Designing a minibinder against the ribonuclease P protein of Xylella fastidiosa

Target, the ribonuclease P protein component: MNSCKRFPRSARICLRSEYYVAFEQGRRYSSVLLRLHHLPTSGPVRLGLVVSRRVDIRAVNRNRIKRALREVMRQIAYKLVPGDYVVVVRQTAKDVSNAELSVALLSLLRRIGALPLAPIDNAMLPFFERNCSRK

Starting binder, 64 residues: NEEDFMSDEEFIEEIVATAEDLYDALKSGDEKKIEKYYKKHKKLIDEMDVNPRKLFLLLFPDFQ

Predicted starting complex, target first:
Amino acid sequence: MNSCKRFPRSARICLRSEYYVAFEQGRRYSSVLLRLHHLPTSGPVRLGLVVSRRVDIRAVNRNRIKRALREVMRQIAYKLVPGDYVVVVRQTAKDVSNAELSVALLSLLRRIGALPLAPIDNAMLPFFERNCSRK
Amino acid sequence: NEEDFMSDEEFIEEIVATAEDLYDALKSGDEKKIEKYYKKHKKLIDEMDVNPRKLFLLLFPDFQ
């Protein structure tokens, strides 16, 4: 479905109180590059990104990181367990490539059971097959 | 006055940044930095009507 590949602005967490509730009530999961807070709900998948000045003082780099993570979420949101996802980017991510950021987020989502173990759907399959089957 | 014009996303990012500054200051034992960043963290969080220590521990649960 055409809208499956979009991550609309209404799917962004906008209010500071919503971030706080996710921190307070959400399940917390950590990796080297990212910390995830997931608050399961019966509503849609929503994304909050926290990339502070401690990661990089340069706004261009913080925005690069945000774009990379939004793109991942845009591609897979239709497969995710419903709820609010707040991703706090850790300082170790400052110079990490977009590809490494993407792998880190996918790995974390898989570990928490938010992403099914089955392969990514057909819309994403050609990309991953080119990169994964080349051992 | 930055707080008056920050988006809520920017506000959360600053809270996280000051909490990280406070964490580093506490680990280093630098009393001047501890006082500085505790005051900044508390000032930001008072606008949310949330306990500053509680939010700090939600962000750094392993901290004693």

The target site combines positive side chains (Arg16, Arg53, Arg54, Lys66) with an aromatic patch (Tyr19, Tyr20, Phe23). The binder's acidic first helix runs across both, while its second and third helices approach Tyr20 and its neighbours. All structures and binding effects described here are computed, not measured.

Each mutant is made from, and compared with, the best design so far, called the baseline. Replacements are always in the binder and are carried forward only when a mutant becomes the baseline.

Is I12L+D21N+M48F expected to increase the binder's affinity?

Result: No; a large decrease is expected. In the baseline, binder Ile12 and Met48 cover the target's Arg16 and aromatic patch, while binder Asp21 pairs with target Arg53 and Arg54. The mutant cannot be placed reliably, so its contacts are unknown, and no single replacement can be blamed.

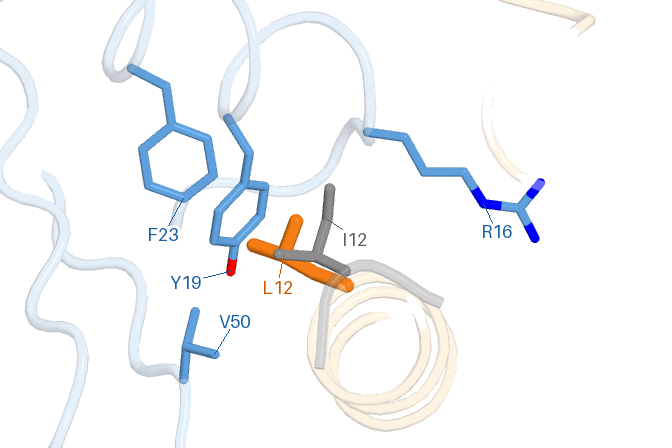
I12L, with the old side chain gray, the new one orange, and target Arg16, Tyr19, Phe23 and Val50 blue. These views use one predicted model apiece and draw its polar contacts as dashes; a bond that most other predictions lack is treated as absent in the text.

Does E13N+E14T+D24R help or harm predicted binding?

Result: It harms predicted binding greatly. All three replacements remove salt bridges from the first helix, to target Lys66, Arg53 and Arg54 respectively. Binder Arg24 also puts a positive charge beside target Arg54, so lost attraction and new repulsion probably act together.

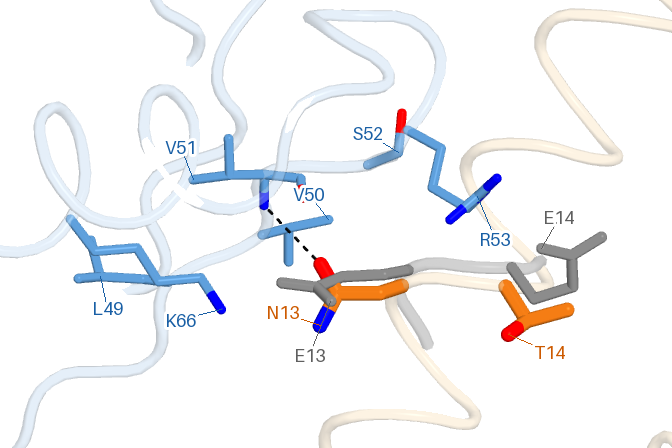
E13N and E14T with target Val50, Val51, Arg53 and Lys66.

Is K40Q+M48V+K54N predicted to bind more tightly than the baseline?

Result: No, it is predicted to bind less tightly. Binder Met48, in the second helix, reaches target Arg16 and Tyr20, whereas the shorter valine only grazes Arg16. K54N removes a salt bridge to target Glu24. These losses seem to outweigh any relief from removing binder Lys40's charge near target Arg53.

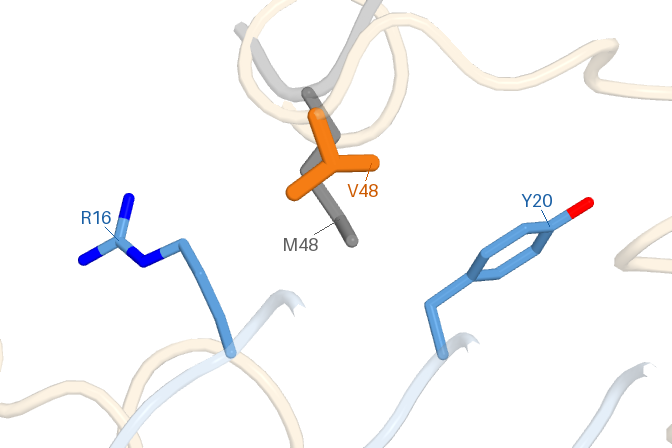
M48V with target Arg16 and Tyr20.

What is the expected affinity change for E13T?

Result: None to speak of is expected, and the baseline stays. Threonine still touches target Val50 and Ser52 but gives up the salt bridge to Lys66 and the hydrogen bond to the Val51 backbone. New contacts, from binder Glu9 to target Tyr19 and binder Ala17 to target Arg54, may compensate.

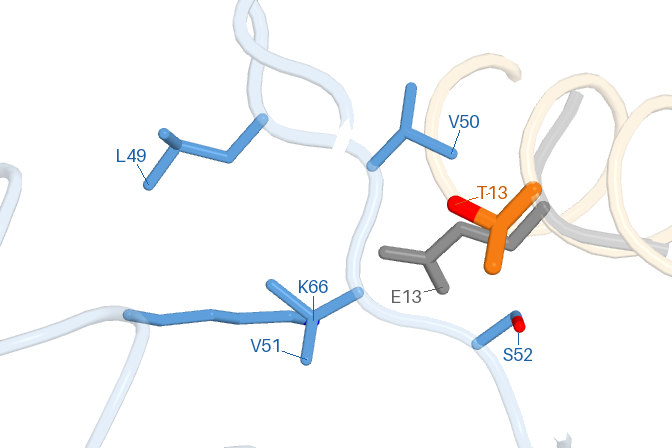
E13T with target Val50, Val51, Ser52 and Lys66.

How does K54D+L58M+P61S affect modelled binding strength?

Result: Modelled strength is about the same, so the baseline stays. K54D breaks the salt bridge to target Glu24, and P61S loosens contact with target Arg28. Binder Met58 trades the target's Tyr20 for Phe23 and adds a backbone hydrogen bond to its Arg28. With other contacts shifting too, gains and losses appear to cancel.

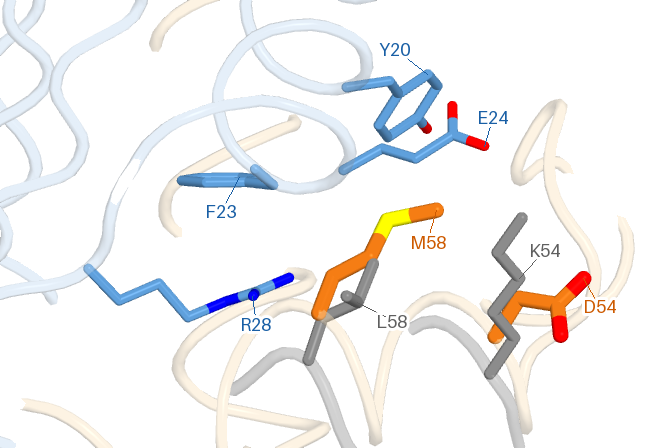
L58M and K54D with target Tyr20, Phe23, Glu24 and Arg28.

Is E9F expected to raise affinity for the target?

Result: No; a decrease is expected. Binder Glu9, in the first helix, forms a salt bridge with target Lys66. Phenylalanine lies against target Leu49 and Lys66 instead, which suggests that nonpolar contact here is worth less than an opposite charge.

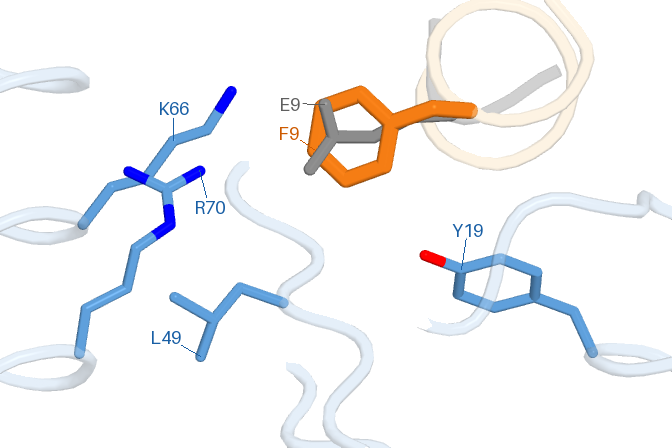
E9F with target Tyr19, Leu49, Lys66 and Arg70.

Is T18V+L55F+L58H predicted to help or harm binding?

Result: It is predicted to help, and this mutant becomes the baseline. In the third helix, binder Phe55 reaches target Phe23 as well as Tyr20, which leucine already touched. Binder His58 exchanges the target's Tyr20 for Phe23 and gains a backbone hydrogen bond to its Arg28, while binder Val18 makes no lasting contact. Rings plausibly suit the aromatic patch, though the credit cannot be divided.

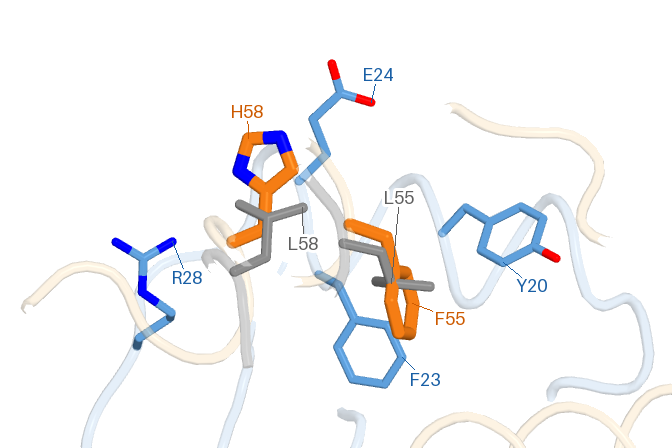
L58H and L55F with target Tyr20, Phe23, Glu24 and Arg28.

Does D8F bind more tightly than the baseline in the model?

Result: No, modelled binding is far weaker. Binder Asp8, early in the first helix, touches target Leu15 and holds target Arg16 through both a salt bridge and a hydrogen bond to its backbone. A phenylalanine side chain can make neither bond and rests against target Cys14 instead. The small carboxylate appears to be an anchor.

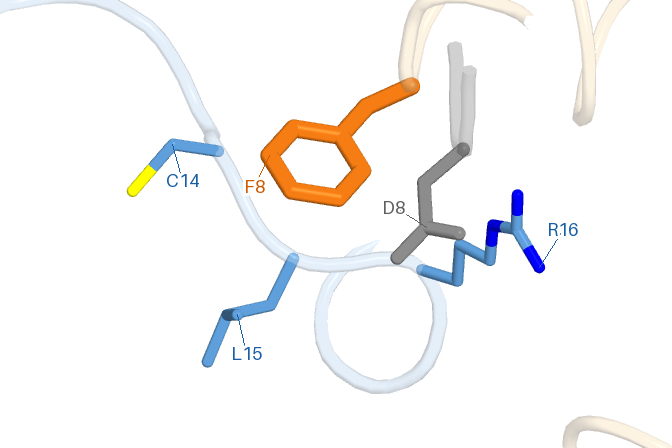
D8F with target Cys14, Leu15 and Arg16.

What affinity change is expected for F11H+I12M+H58Y?

Result: A large decrease is expected. Binder Tyr58 lacks histidine's backbone hydrogen bond to target Arg28, but binder Met12 keeps isoleucine's partners and binder His11 adds a hydrogen bond to target Arg16. The contacts do not explain so large a drop.

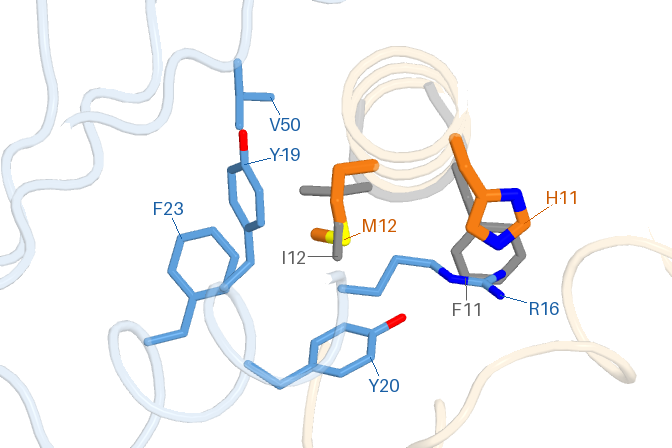
I12M and F11H with target Arg16, Tyr19, Tyr20 and Phe23.

What is the impact of I45T on computed binding strength?

Result: Computed strength increases, and I45T joins the baseline. Neither side chain at this second-helix position holds on to the target. Nearby, binder Met48 regains target Arg16, and target Tyr20 gains binder Met48 and His58 while losing binder Ile12. The effect may be indirect, through how the helices settle together.

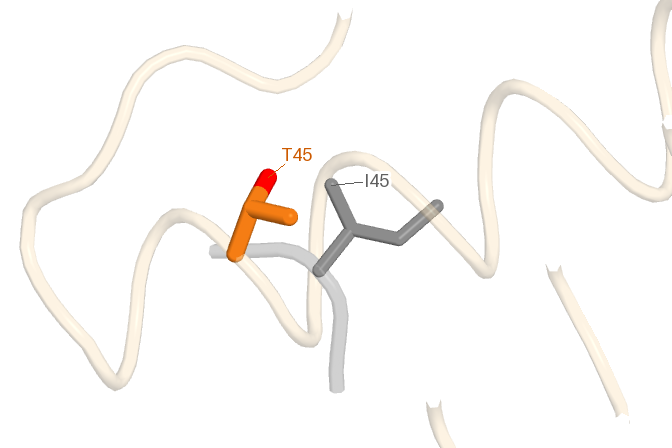
I45T, with the old binder laid onto the new pose and no target residue near enough to draw.

Is E14A+E20K+L59I expected to increase affinity?

Result: No; a large decrease is expected. In the baseline, binder Glu14, Glu20 and Leu59 meet target Arg53, Arg54 and Phe23 respectively. The mutant has no trustworthy bound arrangement, but removing acids and adding a lysine opposite arginines is a plausible cause.

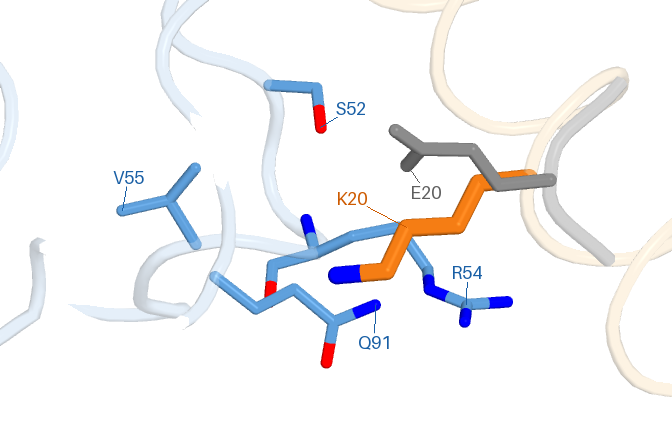
E20K laid onto the earlier design's pose, with target Ser52, Arg54, Val55 and Gln91.

Does E13N+D24E+F55W help or harm modelled binding?

Result: It harms modelled binding. Binder Asn13 loses the salt bridge to target Lys66, and binder Glu24, though still acidic, only brushes target Arg54. Binder Trp55 keeps phenylalanine's partners, yet binder Ile12, Met48 and His58 each lose a contact with the aromatic patch, perhaps crowded by the larger ring.

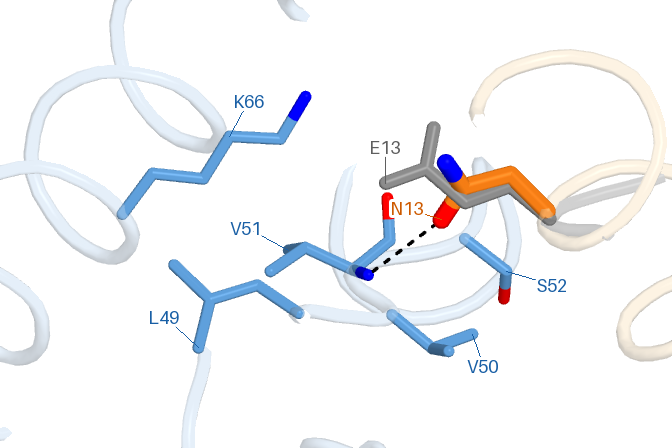
E13N with target Val50, Val51, Ser52 and Lys66.

Is E9T+I12F+D24W predicted to bind more tightly than the baseline?

Result: No, far less tightly by prediction. Binder Thr9 trades salt bridges with target Lys66 and Arg70 for a hydrogen bond to target Tyr19. Binder Phe12 shifts from the target's Arg16 to Tyr20, and D24W abandons target Arg54. The lost charge pairs probably contribute.

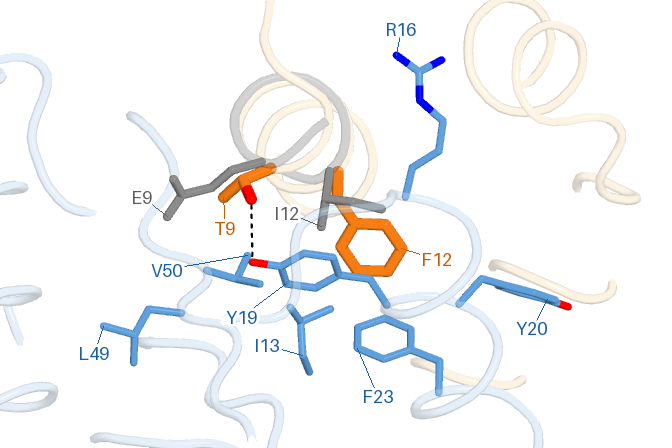
I12F and E9T with target Arg16, Tyr19, Tyr20 and Phe23.

What is the expected affinity change for D8R+K54R+L59F?

Result: A large decrease is expected. K54R preserves the salt bridge to target Glu24, and L59F keeps target Phe23 while adding a backbone hydrogen bond to target Arg35. Binder Arg8, however, leaves the target's Arg16 for the backbone of its Cys14. Given D8F, this charge reversal is the likeliest cause, though it is not isolated.

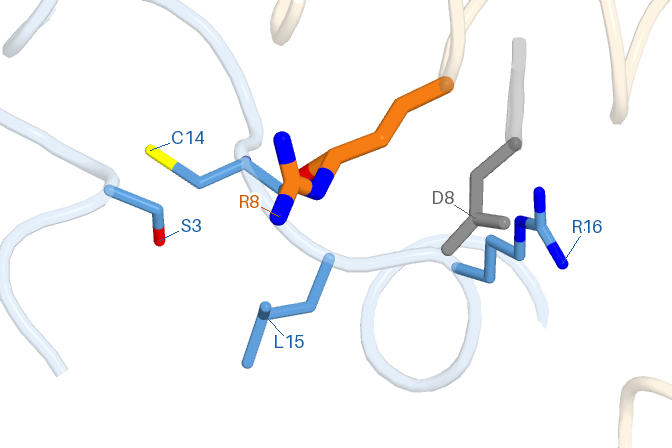
D8R with target Ser3, Cys14, Leu15 and Arg16.

How does E13D+H41F+P61K affect predicted binding strength?

Result: Predicted strength increases, and all three replacements enter the baseline. The shorter binder Asp13 keeps the bonds to target Lys66 and the Val51 backbone while shedding glutamate's broader contact. Binder Phe41 has no stable target partner, and binder Lys61 skims target Arg28 where proline sat against it. Binder His58 gains hydrogen bonds to that arginine, which may contribute, but no one replacement can be credited.

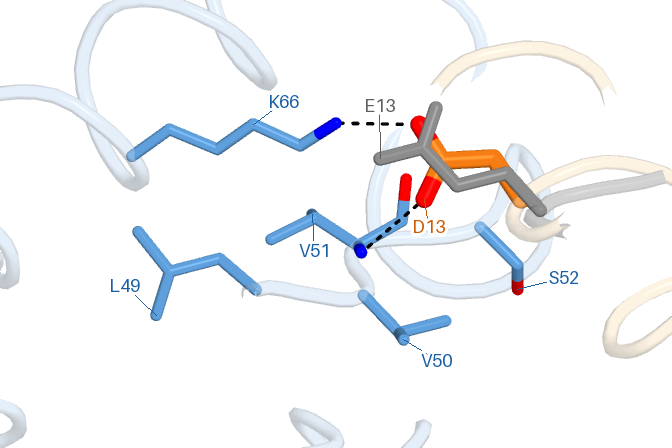
E13D with target Val50, Val51, Ser52 and Lys66.

Is E14L+V50I+L59Q expected to raise affinity?

Result: No; a large decrease is expected. E14L removes the acid paired with target Arg53, V50I enlarges a loop residue against target Tyr20, and L59Q makes a partner of target Phe23 polar. Any of these could matter, and the mutant's placement is too uncertain to read new contacts.

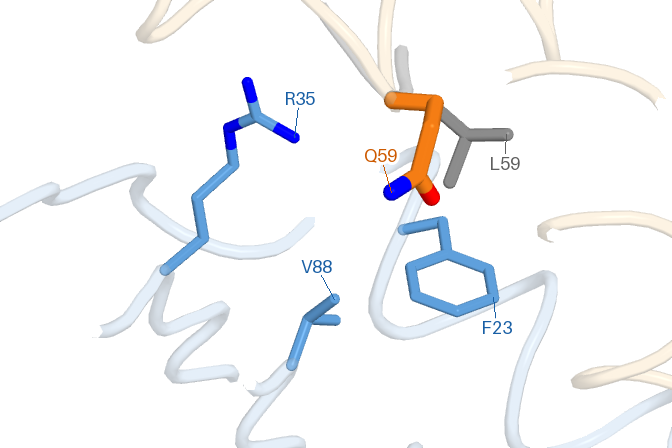
L59Q laid onto the earlier design's pose, with target Phe23, Arg35 and Val88.

Is V50N predicted to help or harm binding?

Result: It is predicted to harm binding greatly. The binder's Val50 rests on target Tyr20, whereas asparagine hydrogen-bonds to target Glu24. Binder His58 also loses contact with target Tyr20 and Phe23, while the first helix gains contact with Tyr20. A nonpolar loop residue apparently helps seat the binder on the aromatic patch.

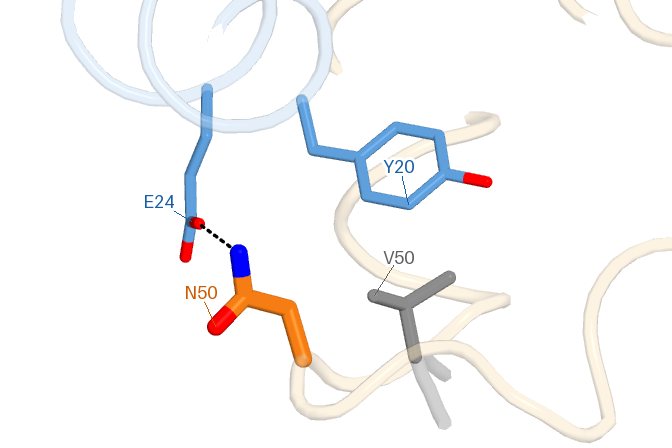
V50N with target Tyr20 and Glu24.

Does E9Q+D13K+E20R bind more tightly than the baseline in the model?

Result: No, modelled binding is far weaker. The binder adopts a different pose, losing these positions' bonds to target Val51, Ser52, Arg54, Lys66 and Arg70. Binder Gln9 lands on target Tyr20, Phe23 and Glu24, while binder Lys13 and Arg20 find little or no contact. The positive site probably repels the newly positive side chains.

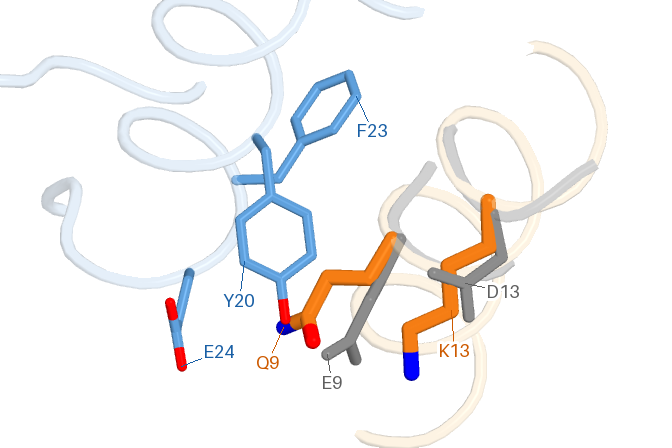
E9Q and D13K, with the old binder laid onto the new pose, beside target Tyr20, Phe23 and Glu24.

The best design overall carries E13D+T18V+H41F+I45T+L55F+L58H+P61K and is predicted to bind far better than the start.

Its sequence: NEEDFMSDEEFIDEIVAVAEDLYDALKSGDEKKIEKYYKKFKKLTDEMDVNPRKFFLHLFKDFQ

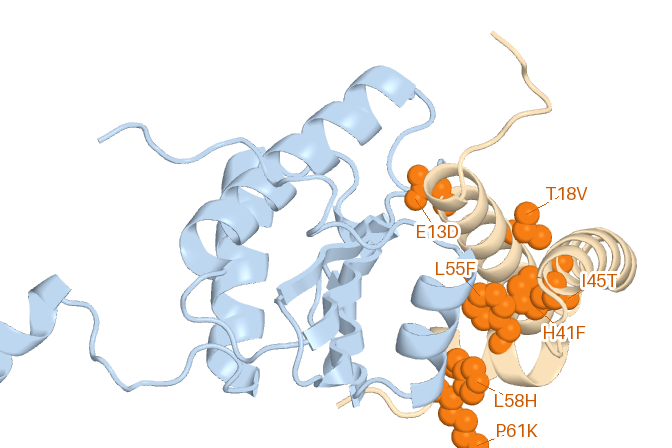
The final complex, with the target pale blue, the binder pale orange, and side chains that differ from the start as orange spheres.

The predictions favor an acidic first helix. Binder Asp8 pairs with target Arg16, and binder Glu9 with target Lys66 and Arg70; single replacements support both. Binder Glu14, Glu20, Asp21 and Asp24 face target Arg53 and Arg54, though their evidence comes from combined replacements. Binder position 13 is more tolerant, with aspartate in the best design and threonine about as good as glutamate.

Against the target's aromatic patch, the predictions favor nonpolar side chains and moderate rings: binder Ile12, Met48, Val50, Phe55, His58 and Leu59, with His58 also bonding to target Arg28. Of these, only Val50 is tested alone. Away from the interface, they prefer threonine to isoleucine at binder position 45. They disfavor positive charges on the first helix's binding face, phenylalanine in place of binder Asp8 or Glu9, and polar asparagine in place of binder Val50.